# Fitting a nanobody to a hydrophobic patch with an acidic rim

A binder for this site must cover exposed hydrophobic side chains while accommodating the carboxylates beside them, which are costly to strip of water. The target is a putative RNA binding protein from Gammaproteobacteria, possibly one domain of it, and the binder is a nanobody. All structures and binding effects described here are inferred by computation, not observed.

Target sequence: MPTLNNSQKRHLKALAHHRKPVVIIGAGGLTPAVMHEILLALDHHELVKIRINTEEREDREAMIVEICEAAEATLVQRIGHIATLFRRNLDSPRIELP

Starting nanobody: QVQLVESGGGVVQPGRSLRLSCAASGFTFRKSPMGWYRQAPGKQRELVASIFRRGKYISYADSVKGRFTISRDNSKNTMYLQMNSLKPEDTAVYYCARMTLRGPPELGGYDYWGQGTQVTVSS

Structure prediction before any mutation:
């Protein structure tokens, strides 16, 4: 995936500000079903928020790395339990990047 | 070229154990989520167990929880399925699969699988 420059990241952060998380990772953790939901959300929206309800910060950070690698997505922002992810849909682009 | 070769199947009596192996080549095994699928005659293929790249985030079908254990050895490019307390209902062809995590949820999002290995559990 192409690396996002700072202008692009700022643009995506602004777009994501009012969005609600579309996937919540709860007690069941990261499963193939959960990962599939994240991939579908990225295909539909390109820019998604996920909520990761794990107790330990280190576990959340490790999970985010796994998600981004598996989805080939870019982490735009992480605030507390919320990770904002972006992946360009080359077949059907939705979001204009500066 | 991607290759997945399953082994370890056979005919066993109920209550016995088998260990399946999946030898992988042609891709970066340690970076790929992997899974075991099975297909009984006249049934749809089902995901039995999955394991993410570093051996974390393991998931099992309800029908095998507590009896089957998935593992992987990234240094040997090999994934395993230890099947304990086998039942006649476990009779199926078992497939090793590389997970793409894309596509319909029913299919589990795989892009390559092997030829399969037969497991038959009968008296």
């Amino acid at each position: 995936m192409p690396t996002l420059n700072n202008s692009q990241k700022r643009h995506l952060k602004a777009l994501a500000h009012h969005r609600k998380p579309v996937v919540i990772i709860g007690a069941g953790g990261l499963t193939p079903a959960v990962m599939h939901e994240i991939l579908l959300a990225l295909d539909h929206h390109e820019l998604v928020k996920i909520r990761i309800n794990t107790e330990e910060r280190e576990d959340r950070e490790a999970m985010i790395v796994e998600i981004c690698e598996a989805a080939e997505a870019t982490l735009v922002q992480r605030i507390g339990h919320i990770a904002t992810l972006f992946r360009r849909n080359l077949d059907s682009p939705r979001i204009e990047l500066p | 070229q991607v290759q997945l070769v399953e082994s370890g199947g056979g005919v066993v009596q109920p209550g016995r154990s088998l260990r399946l192996s999946c030898a992988a080549s042609g891709f970066t095994f340690r970076k790929s989520p992997m899974g075991w699928y099975r297909q009984a005659p006249g049934k749809q293929r089902e995901l039995v167990a999955s394991i993410f790249r570093r051996g974390k985030y393991i998931s099992y079908a309800d029908s095998v929880k507590g009896r089957f254990t998935i593992s992987r050895d990234n240094s040997k490019n090999t994934m395993y399925l230890q099947m304990n307390s086998l039942k006649p209902e476990d009779t199926a062809v078992y497939y090793c699969a590389r997970m793409t995590l894309r596509g319909p949820p029913e299919l589990g999002g795989y892009d390559y699988w092997g030829q399969g290995t037969q497991v038959t559990v009968s008296s």

Numbering is sequential along each chain and follows no antibody scheme. On the largely helical target site, L30, P32, M35, L39, M63 and A70 supply nonpolar surface, bordered by D59, E66, E69 and E72. Each round makes substitutions in the baseline, the best nanobody so far.

## The CDR2 face and the CDR3 loop

Round 1 changes S to E at position 50 and F to H at position 52. In CDR2, S50 rests on target P32, while F52 lies against target L30, T31, P32, M35 and E66. Predicted affinity falls. No reliable binding geometry emerges, perhaps because both substitutions bring more polarity to a largely nonpolar surface.

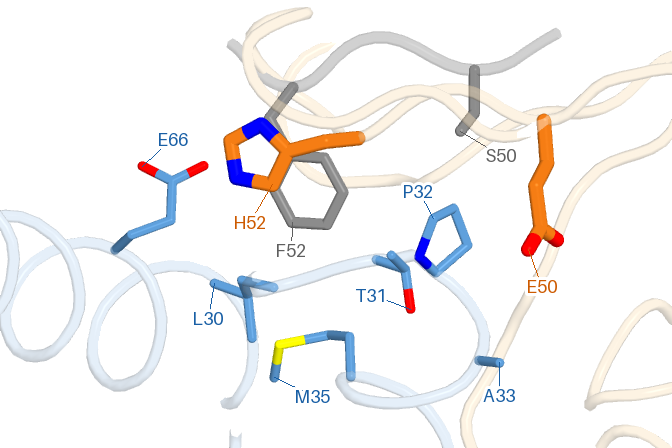
S to E at 50 and F to H at 52 near target L30, P32 and M35, with old side chains gray, new ones orange and target residues blue. Throughout, dashed lines are the polar contacts of just the one model drawn; only those that persist from model to model count as bonds in the text.

Round 2 changes Y to T at position 57, where the CDR2 tyrosine covers target L30, M63 and E66. The modelled interaction is about as strong as before, and the baseline stays. Threonine keeps L30 and E66 but loses M63, while neighboring contacts rearrange. The ring appears dispensable in this setting.

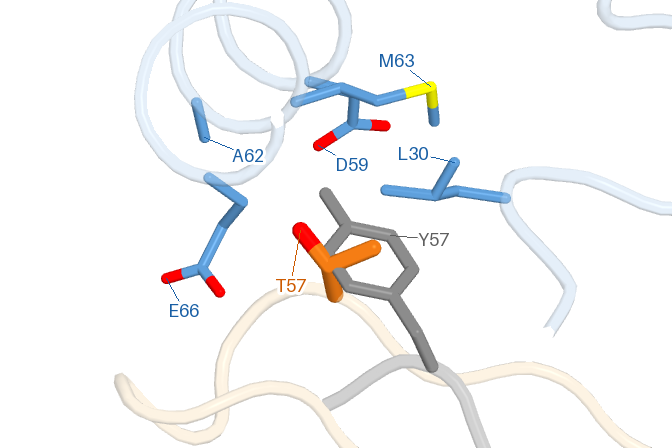
Y to T at 57, beside target L30, M63 and E66.

Round 3 alters CDR3, with L to F at position 101 and P to Y at position 105. The leucine touches target M35 and A70, and the proline meets target H36. The pair is computed to be unfavorable. The variant has no dependable placement, and the two aromatic rings may be too bulky here.

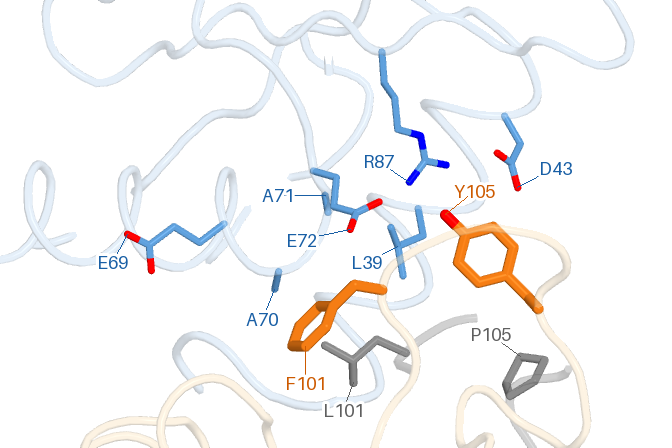
L to F at 101 and P to Y at 105, overlaid on the earlier pose near target L39, A70 and E72.

Round 4 changes only P to N at position 105, replacing the ring that rests on target H36. Predicted affinity is essentially unchanged, so proline remains. Asparagine only grazes H36, but the binder's backbone gains hydrogen bonds to target D43 and R87. These may offset the reduced packing and the loss of binder R54's salt bridge.

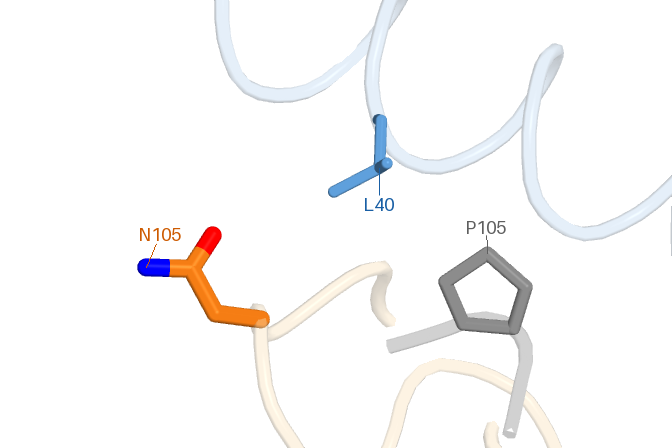
P to N at 105 near target L40, with the old binder overlaid on the new pose.

Round 5 combines F to K at position 52 with R to M at position 102. Binder F52 covers the patch around target M35, while R102 in CDR3 sits near the like charge of target R87. The modelled interaction gets weaker, with no clear binding mode. Burying lysine is a plausible cost, though its effect is not isolated.

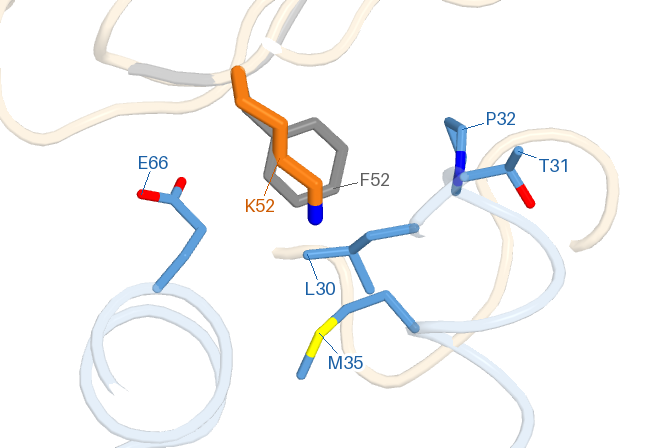
F to K at 52, overlaid on the earlier pose near target L30, P32 and M35.

Round 6 makes R to H at position 54 and Y to R at position 57. The original arginine forms a salt bridge with target E66, which the tyrosine touches along with L30 and M63. This variant is predicted to bind more weakly. Its contacts are uncertain, but moving positive charge toward nonpolar surface may be a poor trade.

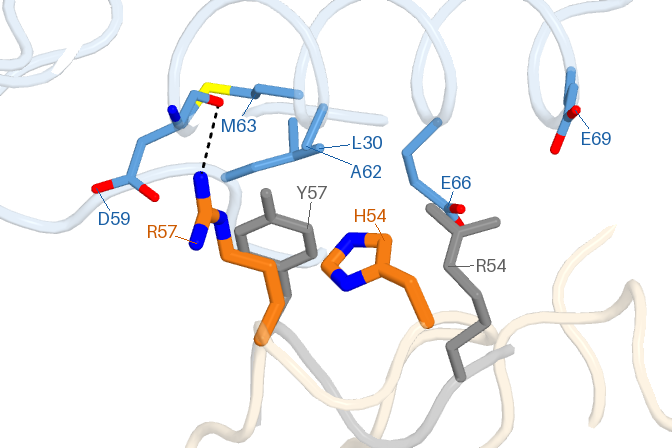
R to H at 54 and Y to R at 57, near target L30, M63 and E66.

Round 7 changes R to D at position 102, reversing the charge next to target R87. Predicted affinity falls, and no trustworthy geometry is available to explain why. An apparent repulsion is evidently not enough to justify a charge reversal, perhaps because target D43 and E72 also lie nearby.

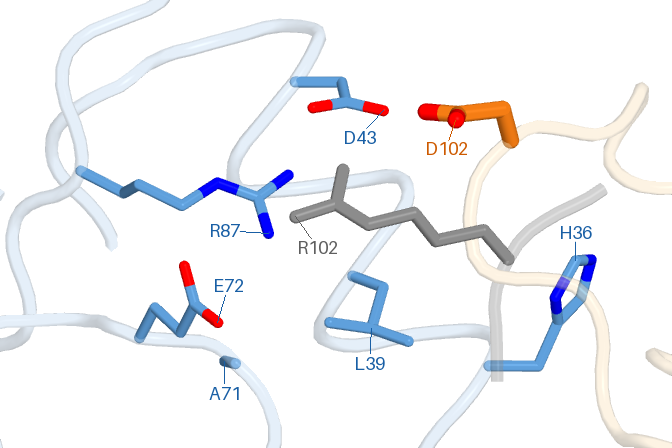
R to D at 102, near target D43, E72 and R87.

Round 8 pairs Y to K at position 57 with G to A at position 103. The tyrosine lies on target L30, M63 and E66, and the CDR3 glycine just brushes target H36. The combination is computed to be unfavorable. With no settled complex, charge near hydrophobic residues and reduced loop freedom both remain possible causes.

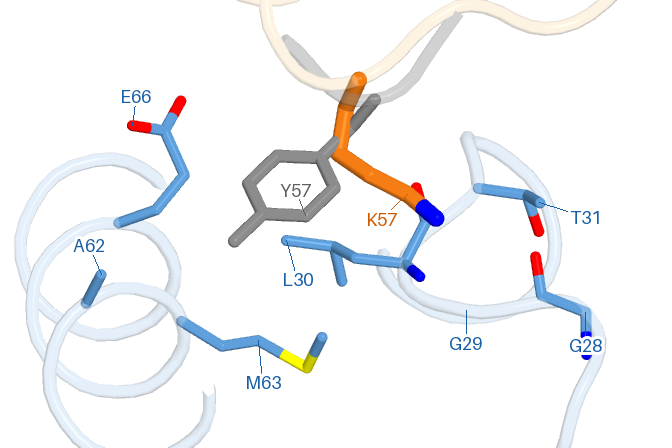
Y to K at 57, overlaid on the earlier pose near target L30, M63 and E66.

Round 9 repeats Y to K at position 57, now with L to W at position 101, whose leucine contacts target M35 and A70. The modelled interaction gets weaker, and the binder's placement is unclear. The recurring lysine is a suspect, but crowding by tryptophan could also contribute.

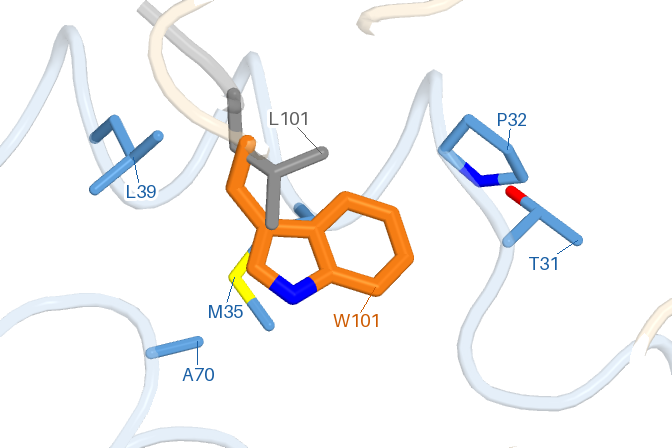
L to W at 101, near target M35, L39 and A70.

## The hydrophobic patch and its flanks

Round 10 changes R to G at position 54 and M to I at position 99. The arginine pairs with target E66, and the CDR3 methionine touches target P32. Predicted affinity rises, and both substitutions enter the baseline. Binder I99 still meets P32, while G54 has no steady partner. Elsewhere, binder Y57 gains a hydrogen bond to the backbone of target M63, binder S59 reaches target T31, and the backbone of binder L101 bonds to target H36. A small reseating of the loops may outweigh the lost salt bridge.

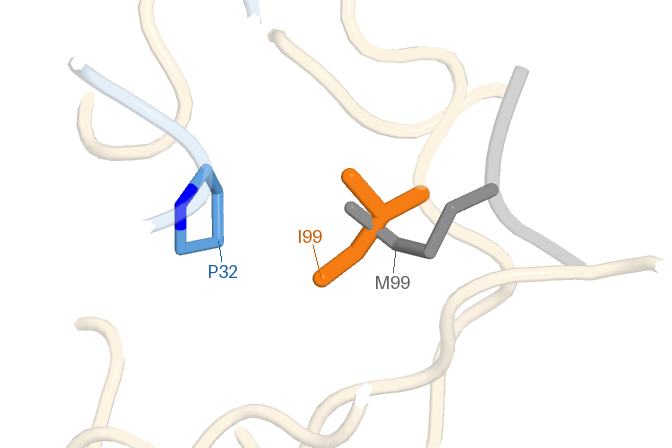
M to I at 99, beside target P32.

Round 11 makes Y to M at position 57, S to T at position 59 and G to K at position 103. The old residues respectively hydrogen-bond to target M63, touch target T31 and offer a backbone hydrogen bond to target H36. The variant is predicted to bind far more weakly. No reliable complex forms in the model, possibly because both loops are disturbed together.

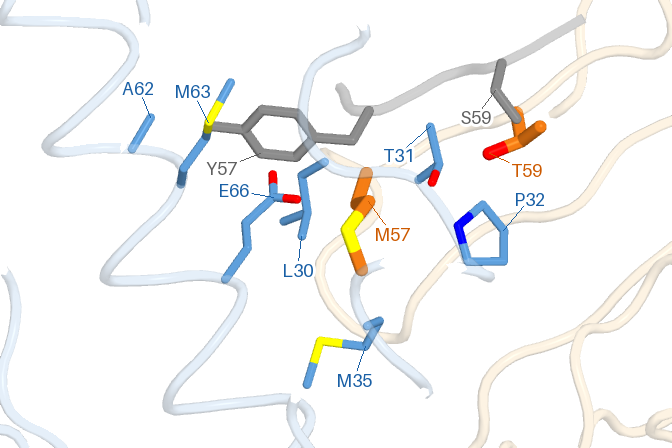
Y to M at 57 and S to T at 59, near target L30, T31 and M63.

Round 12 changes F to Y at position 52, R to S at position 53 and K to S at position 56, all in CDR2. The phenylalanine covers the patch around target M35, the arginine pairs with target E69, and the lysine skims target A62. Predicted affinity falls sharply. The geometry is unresolved, but a buried hydroxyl or lost contact with E69 could be responsible.

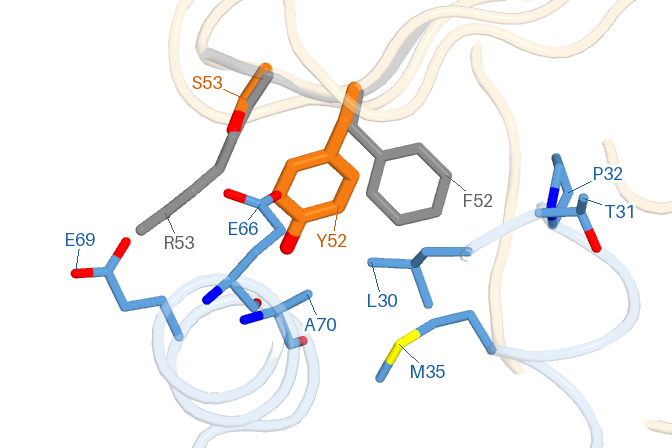
F to Y at 52 and R to S at 53, overlaid on the earlier pose near target M35, E66 and E69.

Round 13 makes Y to F at position 57, I to W at position 99 and L to S at position 101. Beforehand, the tyrosine contacts target L30, M63 and E66, the isoleucine target P32, and the leucine target P32, M35 and H36. The modelled interaction gets stronger, and all three are carried forward.

Binder F57 gives up the hydrogen bond but adds target A62 to its packing. Binder W99 spans target M35, L39 and A70, and S101 lies against L39. The small serine may make room for the indole, although no single substitution can take the credit.

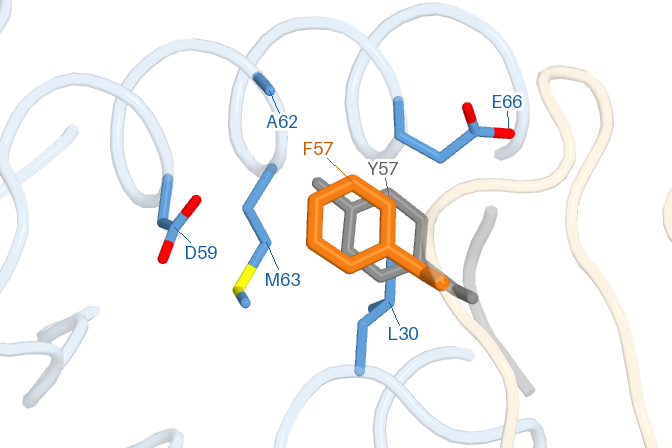
Y to F at 57, near target L30, A62, M63 and E66.

Round 14 changes S to R at position 59 and W to V at position 99. The serine lightly touches target T31 and P32, while the tryptophan covers target M35, L39 and A70. The pair is computed to be strongly unfavorable and yields no convincing pose. Valine probably cannot span the same surface, and arginine may crowd its edge.

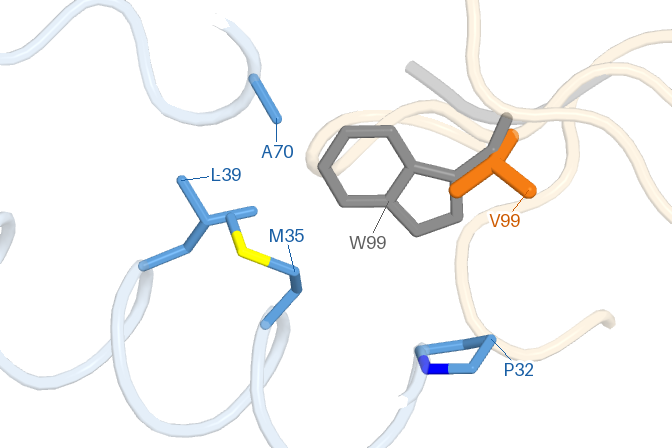
W to V at 99, overlaid on the earlier pose near target M35, L39 and A70.

Round 15 combines F to W at position 57, S to T at position 59 and S to D at position 101. These positions meet the target around M63, T31 and L39, respectively. The modelled interaction gets much weaker. Contacts cannot be assigned, but an oversized ring or a carboxylate beside L39 could be costly.

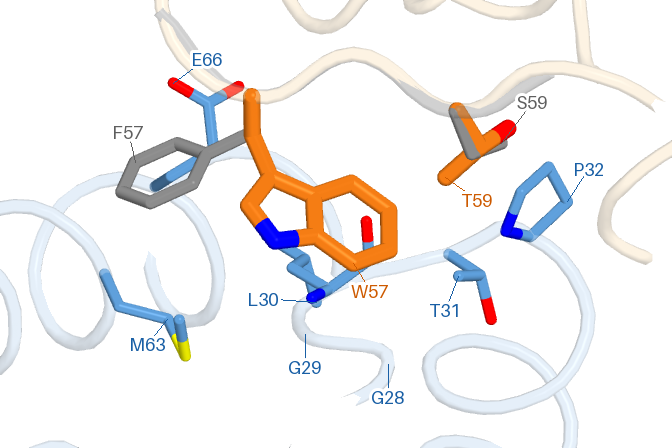
F to W at 57 and S to T at 59, overlaid on the earlier pose near target L30, T31 and M63.

Round 16 makes F to Y at position 57, on target L30, A62, M63 and E66, and S to M at position 59, beside target T31 and P32. Predicted affinity falls steeply, leaving no well-defined complex. Earlier baselines accommodate tyrosine, so suspicion leans toward methionine, though the hydroxyl may no longer fit.

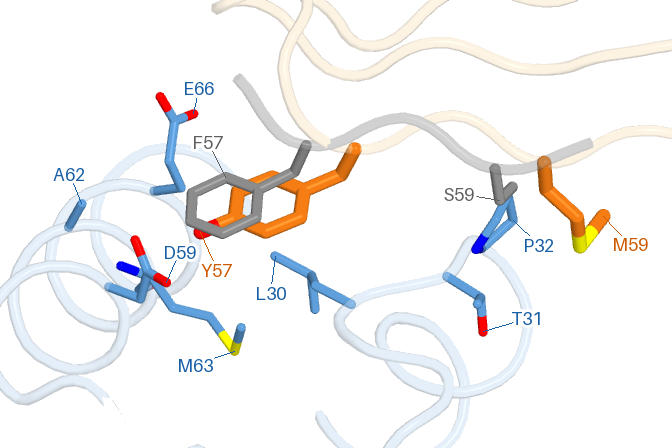
F to Y at 57 and S to M at 59, near target T31, P32 and M63.

## CDR2 and the acidic rim

Round 17 changes F to V at position 52, G to K at position 54 and S to I at position 59. The phenylalanine contacts target L30, T31, M35 and E66. The glycine only brushes E66, as the serine does target T31 and P32. This variant is predicted to bind much more weakly. Its placement is uncertain, with lost aromatic packing and crowding at two small positions both plausible causes.

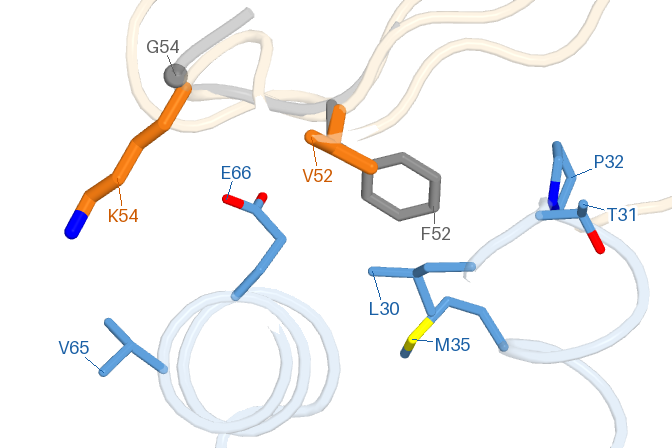
F to V at 52 and G to K at 54, overlaid on the earlier pose near target L30, M35 and E66.

Round 18 changes R to Q at position 53. The arginine lies against target E66 and E69, engaging E66 through a salt bridge and a backbone hydrogen bond. Predicted affinity rises greatly, and glutamine joins the baseline.

Binder Q53 keeps the backbone bond and adds hydrogen bonds to the backbone of E66 and to E69. The backbone of binder G54 also bonds to E66, and binder K31 in CDR1 reaches E69. An exposed salt bridge often barely repays its desolvation cost, so the gain probably comes from a shorter, neutral side chain that fits this network better.

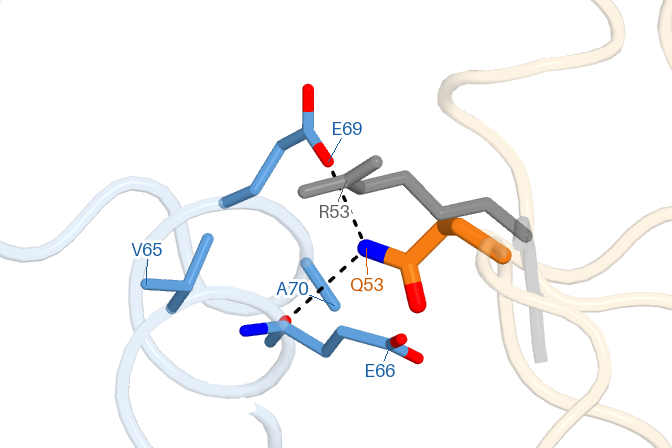
R to Q at 53, beside target E66 and E69.

Round 19 makes F to I at position 52, F to Y at position 57 and S to Y at position 101. The two rings cover the surface around target L30, M35 and M63, while the serine touches target L39 and A71 and hydrogen-bonds to E72. The set is computed to be highly unfavorable. No credible pose remains, perhaps because packing changes in both loops at once.

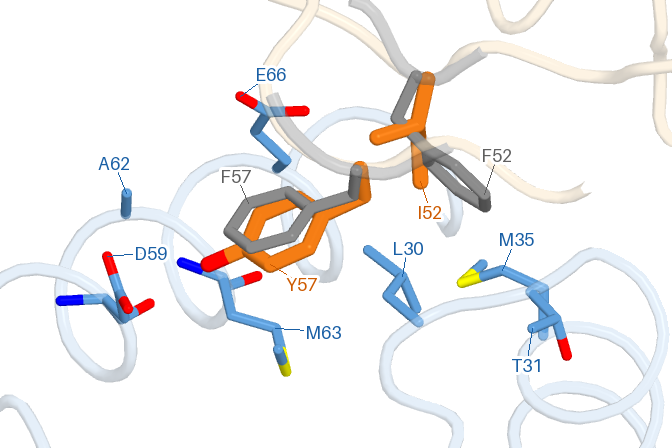
F to I at 52 and F to Y at 57, overlaid on the earlier pose near target L30, M35 and M63.

## The assembled interface

The best design comes from round 18 and is predicted to bind far more tightly than the start. It carries Q53, G54, F57, W99 and S101.

Final nanobody: QVQLVESGGGVVQPGRSLRLSCAASGFTFRKSPMGWYRQAPGKQRELVASIFQGGKFISYADSVKGRFTISRDNSKNTMYLQMNSLKPEDTAVYYCARWTSRGPPELGGYDYWGQGTQVTVSS

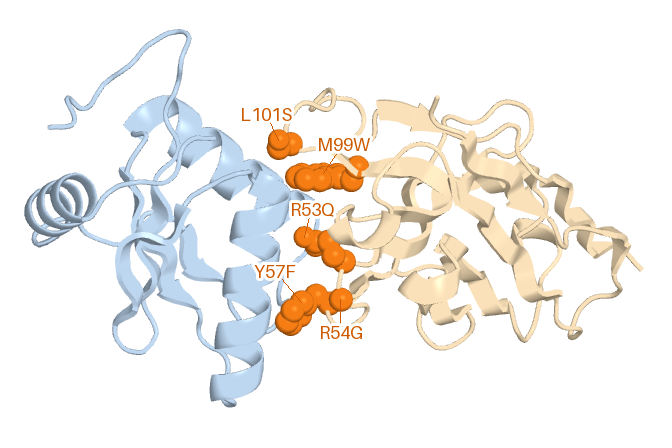
The whole final complex, with the target pale blue, the binder pale orange and side chains that differ from the start as orange spheres.

The predictions favor an aromatic core in the binder: F52 on target L30, T31 and M35, F57 on target L30, A62, M63 and E66, and W99 across target M35, L39 and A70. At the rim they favor glutamine at 53, bonded to target E66 and E69, which is the only gain traced to a single substitution. Positive charge fits at the periphery, where binder K56 pairs with target D59 and binder R102 with target E72.

Small residues at binder positions 54, 59 and 101 accompany this arrangement. The predictions disfavor aspartate at 102 and, with less certainty because the substitutions come in groups, positive charge at 52 or 57, smaller side chains at 52 or 99, and added bulk at 59 or 101.